Designing a nanobody against an HPt domain-containing protein

The target is an HPt domain-containing protein from Cereibacter changlensis.

Target sequence: MIEWARVEELRSEVGPENFPEVVALFLEETDAAMAALNPDAGPAKVRQALHFLKGAALNLGLRGVVALCRQEERCATCGSPIPFDFVALTDTYLRSRAELLAGLPDEIPGQIRNSASASSPVISR

Starting nanobody, numbered sequentially along the chain: DVQLVESGGGLVQPGGSLRLSCAASESISHTTSGAWYRQGPGEQRELVAVIFSYDFKLYADSVKGRFTISRDNAKNMVYLLMSNLRPEDTAVYYCNRRKSGPWGQGTQVTVSS

This is the structural model for those sequences.
């Protein structure tokens, strides 16, 4: 689930010539954040990772990812001990990543495109 | 047209630190990105770091962990803190929002023993 109006705004902000590299850098950072997201890590480290991921997702237009990050923040504010759903977040991220790359096939380095299935499962770290 | 003026460059030893500053002629909104680029001798201009809305920051792999981009909206400034400098960081550094906009004169950083 992609906010394409935001993707086009990002393209305008950084310029068309820089946009492919900027998207690649975003995805490198979000891939790393997803890989570092560990269900066994303490709540502070999980919150730090979610905050980072939300910031990236807002700027890259990953609307589905933003919604899940915000849901976790609201639950923490209520004091409810609802377990964070790492599977739902990982699935939403991978789908959003694939949808984004499918919309930009000729502008993104092939390395980032080819690693989408290999580099991001939280379980693999 | 927003004018961006770079300063803070100089000659520094390997392992040293510098802070580059970028003054904008108009307010930098939280929806407007600030960016640092650099161009080494005989090379193309390359992206170094970008700061976006909500203070989200991106770095080129070659500088990640060594450079920090930041901004001060009240002072209309964007900064690049460079630490652990290496000879390959020698370049003219430019502040800009997008490549197609006007480029300033830049600020020279020279890392030499």
């Amino acid at each position: 689930m992609i906010e394409w109006a935001r993707v086009e705004e990002l393209r305008s902000e950084v310029g068309p010539e820089n946009f492919p590299e900027v998207v690649a850098l975003f995805l490198e950072e979000t891939d790393a954040a997803m890989a570092a997201l560990n269900p066994d890590a303490g709540p502070a480290k999980v919150r730090q990772a979610l905050h980072f991921l939300k910031g990236a997702a807002l700027n890259l237009g990953l609307r589905g990812v933003v919604a899940l990050c915000r849901q976790e923040e609201r639950c923490a504010t209520c004091g409810s001990p609802i377990p964070f759903d790492f599977v739902a977040l990982t699935d939403t991220y991978l789908r959003s990543r694939a949808e984004l790359l499918a919309g930009l096939p000729d502008e993104i380095p092939g390395q980032i495109r080819n690693s989408a299935s290999a580099s991001s499962p939280v379980i693999s770290r | 047209d927003v004018q961006l003026v770079e300063s803070g460059g100089g000659l520094v030893q390997p392992g040293g630190s510098l802070r580059l500053s970028c003054a904008a002629s108009e307010s930098i909104s939280h929806t407007t990105s600030g960016a640092w680029y650099r161009q080494g001798p005989g090379e193309q201009r390359e992206l170094v770091a970008v700061i976006f809305s909500y203070d989200f920051k991106l770095y080129a792999d070659s500088v990640k962990g060594r450079f920090t981009i930041s901004r001060d909206n009240a002072k209309n400034m964007v900064y690049l803190l460079m630490s652990n400098l290496r000879p390959e960081d020698t370049a003219v550094y430019y502040c800009n929002r997008r490549k197609s906009g006007p480029w300033g004169q830049g600020t020279q950083v020279t890392v030499s023993s």

All structures here are computed, and every statement about binding is a prediction from the modeled interface rather than a measurement.

1. F56R+L58E makes the binder less sticky toward the target in the model, compared with the starting design. In the binder's CDR2, Phe56 originally rests against target Phe26, Phe52, Gly55 and Ala56, while Leu58 lies against target Leu25, Phe26 and Glu29. The variant cannot be placed reliably. Charged side chains probably suit this largely nonpolar patch poorly, and the new glutamate may also repel target Glu29.

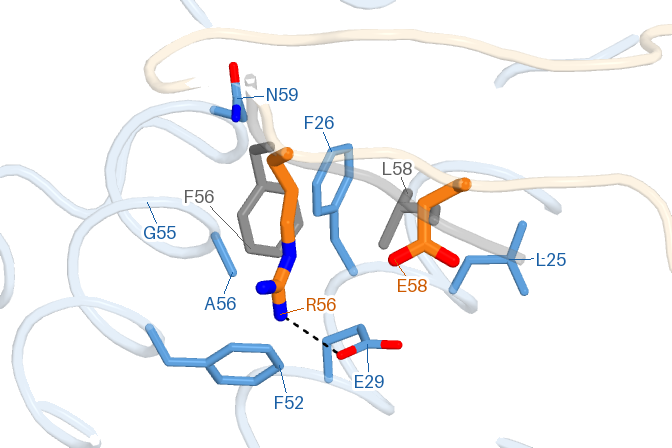
F56R+L58E near target Leu25, Phe26, Glu29 and Phe52, with old side chains gray, new ones orange and target residues blue. In every panel, a dashed line is a polar contact in that particular model; the discussion ignores those that don't recur across predictions.

2. Computationally, the binder carrying F56R+K99R binds less well than the best design so far, still the starting one. Binder Lys99, in CDR3, only grazes target Val14 and Glu17, and arginine keeps its charge. No dependable binding geometry emerges. I suspect the loss of the Phe56 ring more, though the two edits cannot be separated.

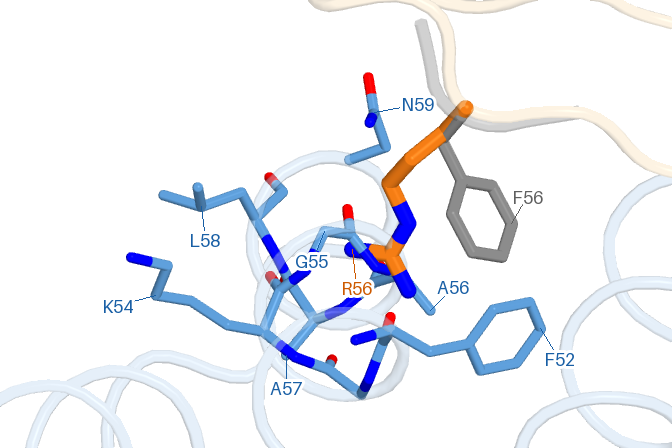
F56R overlaid on the earlier design's pose, beside target Phe52, Gly55 and Ala56.

3. With Y54F+R97L introduced, predicted affinity falls. Binder Tyr54 in CDR2 leans on target Leu58, and binder Arg97 in CDR3 just reaches target Glu13. The edits remove a hydroxyl and a positive charge, leaving the docking uncertain. Losing a charge near a glutamate could matter, but these modest contacts do not really explain the result.

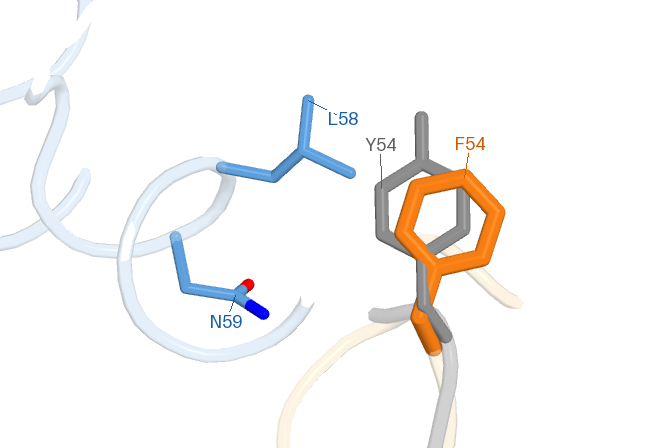
Y54F overlaid on the earlier design's pose, near target Leu58 and Asn59.

4. The model estimates that F52Y+Y54F diminishes binding. The binder's Phe52, in CDR2, sits among target Leu10, Val14, Val22, Phe26 and Asn59. Tyrosine would bring a hydroxyl into those mostly greasy surroundings, where it may lack room or a partner. However, Y54F also appears in design 3, and with no trustworthy complex to inspect, either edit could be responsible.

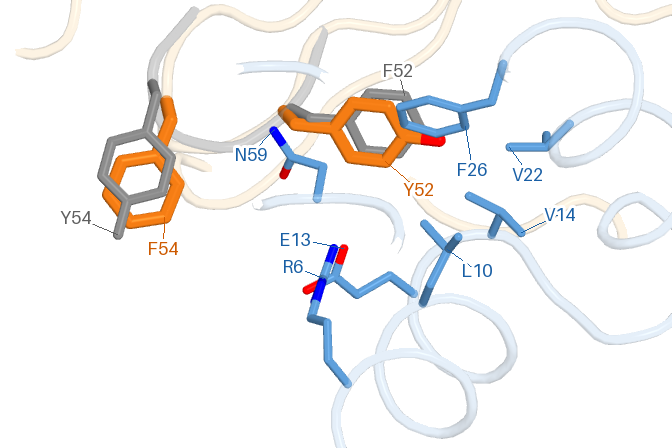
F52Y+Y54F overlaid on the earlier design's pose, with target Leu10, Val14, Val22, Phe26 and Asn59.

5. In this binder, F52E+R98S reduces predicted binding. Glutamate puts a charge where the binder's Phe52 meets hydrophobic side chains, which is usually costly because it must shed water. Serine replaces CDR3 Arg98, which hydrogen bonds to target Ser12, including its backbone, and lies along Glu13 and Val14. The model finds no convincing fit, and the starting design stays ahead.

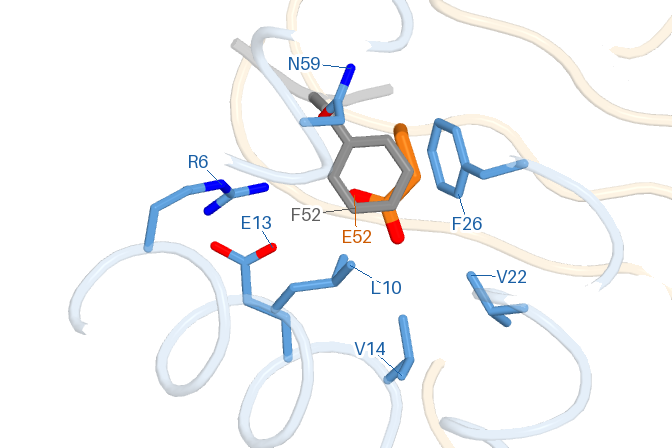
F52E among target Leu10, Val14, Val22 and Phe26.

6. Y54D+K99G improves predicted binding relative to the best design so far. At binder position 54, tyrosine's contact with target Leu58 gives way to a hydrogen bond from aspartate to target Asn59, while binder Ser53 loses its backbone hydrogen bond to that same residue. Gly99 skims the target from Glu13 to Asn18, much as Lys99 only brushed it. A carboxylate is a good partner for an amide, and glycine may let CDR3 settle closer. Both edits carry forward.

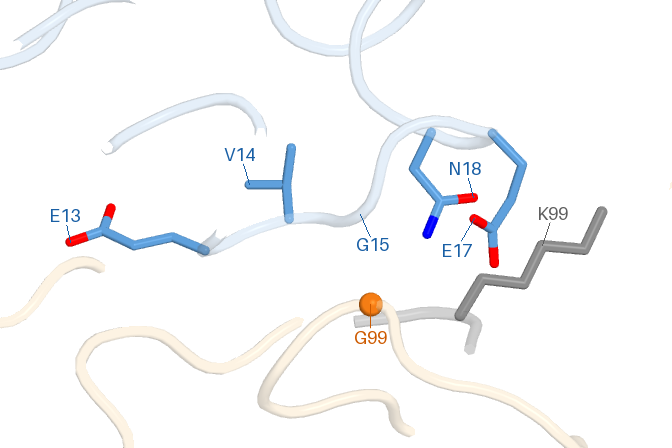
K99G beside target Glu13, Val14, Gly15, Glu17 and Asn18.

7. T32F+L58F leaves the modeled binder far less sticky than design 6. Binder Thr32 in CDR1 hydrogen bonds to target Glu13, which a phenylalanine side chain cannot do. Binder Leu58 fits against target Leu25 and Phe26, where a rigid ring may be the wrong shape despite being hydrophobic. That remains a guess, since the variant's position on the target is unresolved.

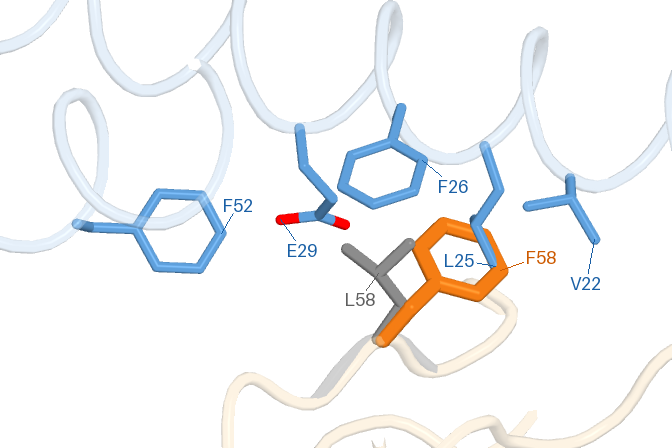
L58F overlaid on the earlier design's pose, near target Leu25, Phe26 and Glu29.

8. The binder carrying S33P+F52M compares favorably with the best design so far in computed binding. In CDR1, Ser33 hardly reaches target Glu13, whereas Pro33 nestles against Glu13 and Val14. Binder Met52 keeps the contacts that phenylalanine makes in design 6, with target Leu10, Phe26 and Asn59. Proline adds nonpolar surface and may steady the loop, while flexible methionine seems able to fill the ring's space. The pair is kept.

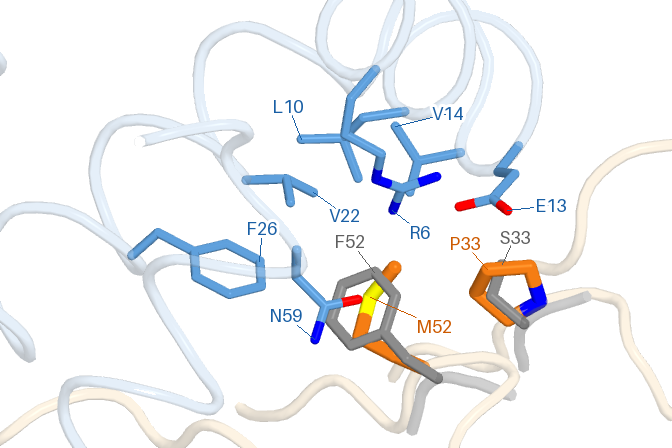
S33P+F52M with target Leu10, Glu13, Val14, Phe26 and Asn59.

9. Once T32D+R98M is added, predicted affinity rises. Binder Thr32 has only a glancing contact with target Glu13 by now, and Asp32 has no consistent one. At binder position 98, arginine's contacts with target Ser12 and Glu13, including a hydrogen bond to the Ser12 backbone, give way to methionine lying against Val14 and Asn18. Binder Met52 also reaches Val14, and Gly99 forms a backbone-to-backbone hydrogen bond with it. This closer fit around Val14 plausibly outweighs the costs: framework Leu47 loses a backbone hydrogen bond to target Glu21 and contacts with Val22 and Leu25, and framework Asp61 comes near the like-charged target Glu28. Both edits carry forward.

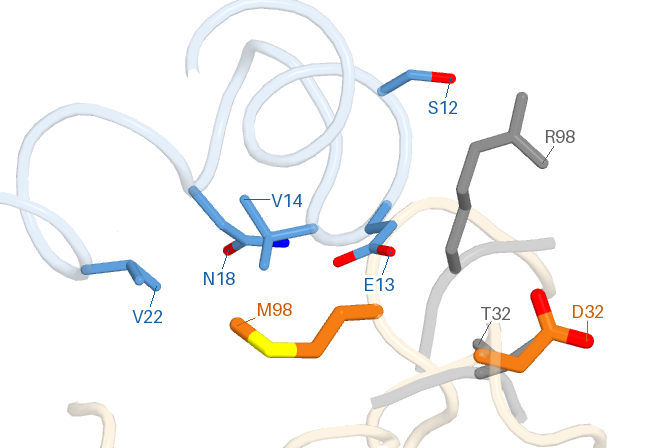
T32D+R98M with target Ser12, Glu13, Val14 and Asn18.

10. By the model's estimate, D54G+L58S sharply diminishes binding compared with design 9. Glycine removes the binder side chain that hydrogen bonds to target Asn59, and serine is small and polar where leucine covers target Leu25 and Phe26. No reliable complex is predicted, perhaps because CDR2 gives up polar and hydrophobic attachments together.

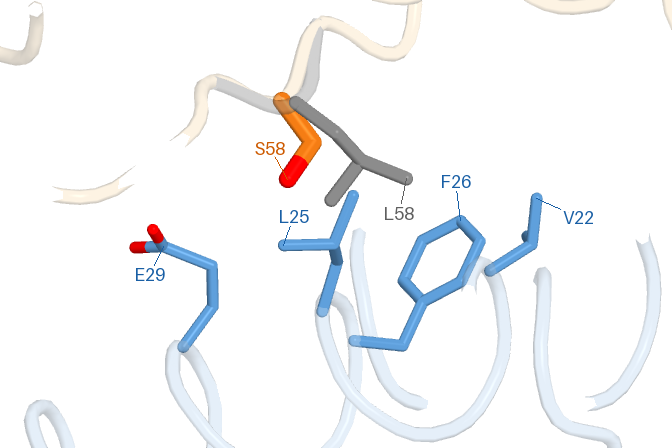
L58S overlaid on the earlier design's pose, facing target Val22, Leu25, Phe26 and Glu29.

11. F56R+M98G greatly reduces this binder's predicted binding. Arginine again displaces the ring lying on target Phe26, Phe52, Gly55 and Ala56, while glycine strips away the side chain against target Val14 and Asn18. The docking is again uncertain. F56R has now fared poorly with three different partner edits, which suggests that this patch disfavors arginine.

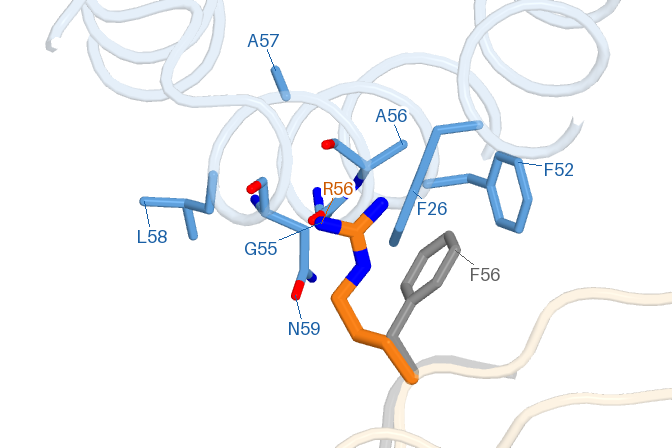
F56R overlaid on the earlier design's pose, against target Phe26, Phe52, Gly55 and Ala56.

12. What M52V+L58M does to predicted binding is reduce it steeply. Here the binder docks differently. Its residue 52 moves from target Val14 and Phe26 to Leu25, Phe26 and Glu29, and its residue 58 moves from Leu25 and Phe26 to Glu21 and Val22. Both replacements are hydrophobic, so shape probably matters too: short, branched valine may not span the space that methionine or phenylalanine fills.

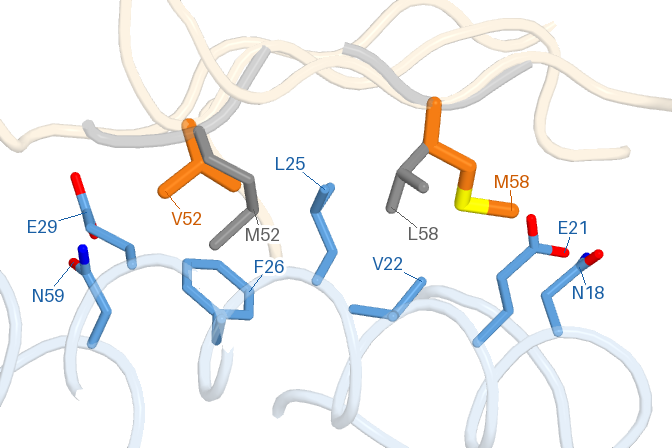
M52V+L58M, with the old binder overlaid on the new pose, near target Glu21, Val22, Leu25, Phe26 and Glu29.

13. S53V+M98S renders the binder less sticky in the prediction. Binder position 53 in CDR2 only grazes target Glu13, as either serine or valine. Ser98 merely brushes target Val14, Gly15 and Asn18, where Met98 sits firmly against Val14 and Asn18. Binder Pro33, Leu47 and Met52 pick up contacts with target Val14, Leu25 and Asn59 respectively, but these apparently do not compensate. The shorter side chain at 98 is the likelier cause.

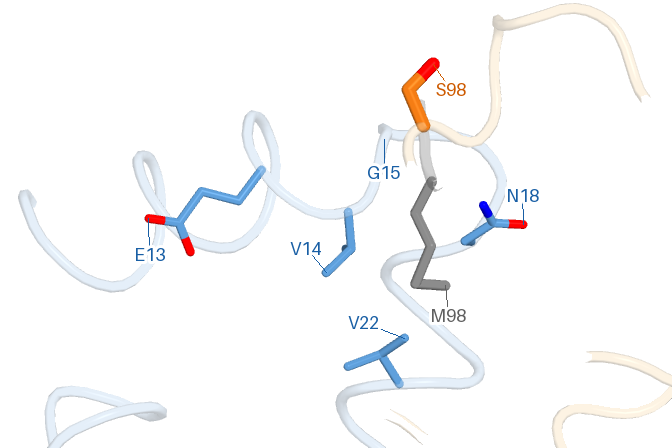
M98S beside target Val14, Gly15 and Asn18.

14. In the calculation, the binder with F56Y+L58F binds far less well than the best design so far. Both edits enlarge binder residues that share target Phe26, and no credible arrangement results. Tyrosine's hydroxyl may have little room near target Gly55 and Ala56, but L58F also appears in the large drop of design 7, so the hydroxyl alone cannot be blamed.

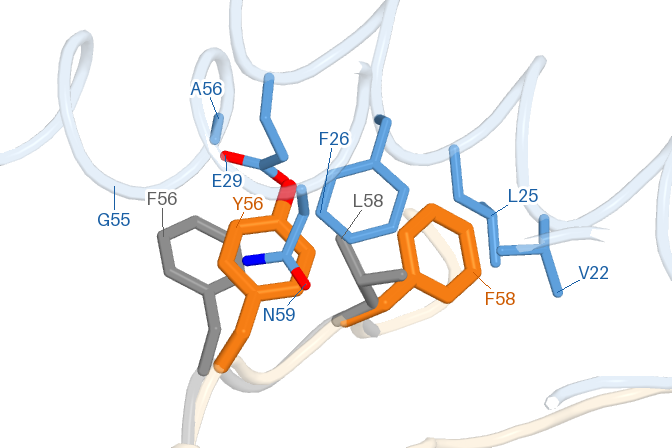
F56Y+L58F overlaid on the earlier design's pose, with target Leu25, Phe26, Gly55 and Ala56.

15. With P33L+F56M in place, expected affinity falls a long way. Binder Leu33 keeps proline's contact with target Glu13 and adds Val14, while binder Met52 loses Val14 and Leu47 gains target Leu25. Binder Met56 still meets target Phe52, Gly55 and Ala56, but no longer Phe26. Losing that aromatic pairing is a plausible cause, as is losing proline's stiffness in CDR1.

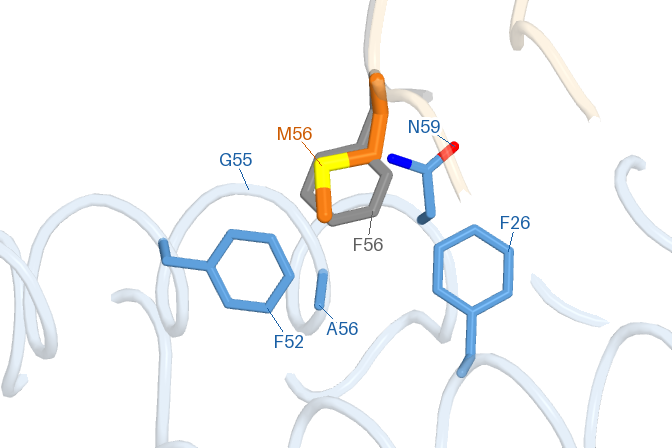
F56M among target Phe26, Phe52, Gly55 and Ala56.

16. The model estimates that M52T+G99R weakens binding severely. Threonine is shorter and more polar than the methionine bridging target Val14 and Phe26. Arginine adds bulk where binder Gly99 hydrogen bonds to the Val14 backbone, and may obstruct that close approach. The variant has no well-defined placement, so neither explanation can be checked.

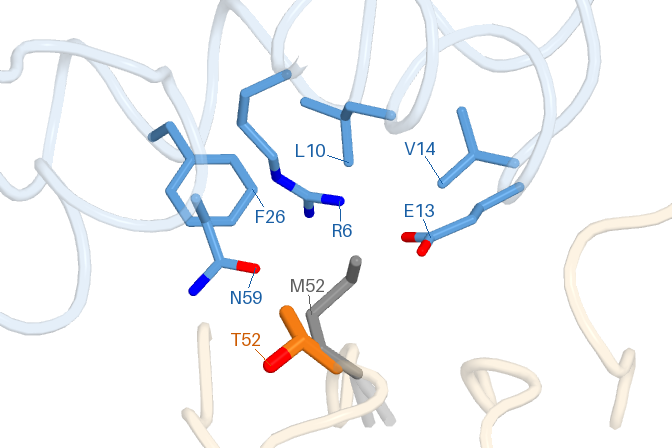
M52T near target Leu10, Val14 and Phe26.

The best design overall is design 9, which carries T32D+S33P+F52M+Y54D+R98M+K99G and is predicted to bind far better than the start, with a confidently modeled interface.

Its sequence: DVQLVESGGGLVQPGGSLRLSCAASESISHTDPGAWYRQGPGEQRELVAVIMSDDFKLYADSVKGRFTISRDNAKNMVYLLMSNLRPEDTAVYYCNRMGSGPWGQGTQVTVSS

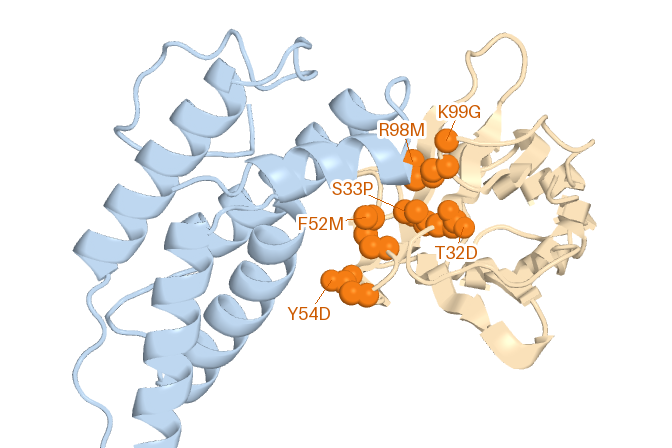
The whole final complex, with the target pale blue, the binder pale orange and side chains that differ from the start as orange spheres.

Since every edit comes paired with another, preferences at single positions are inferences. The predictions favor a hydrophobic CDR2 face around target Phe26: phenylalanine at binder 56, also covering target Phe52, Gly55 and Ala56, leucine at 58 against Leu25, and a large nonpolar residue such as methionine at 52, reaching Val14. Beside these, they favor aspartate at binder 54 to hydrogen bond with target Asn59.

Around target Glu13, Val14 and Asn18, they favor proline at binder 33, a long side chain such as methionine at 98, and glycine at 99 for a close backbone approach. Asp32 comes along without a steady contact. The binder's framework contributes too, though it is never edited: Tyr37 hydrogen bonds to target Asn18, Leu47 rests against Glu21, and Lys64 forms a salt bridge with Glu29, while Asp61 remains close to the like-charged Glu28.

The predictions disfavor charged or hydroxyl-bearing side chains at binder 52, 56 and 58, short ones at 52 and 98, and arginine at 99. Even hydrophobic substitutes at 56 and 58 appear only in weaker designs, so this target seems to want the shapes of phenylalanine and leucine there as well as their greasiness.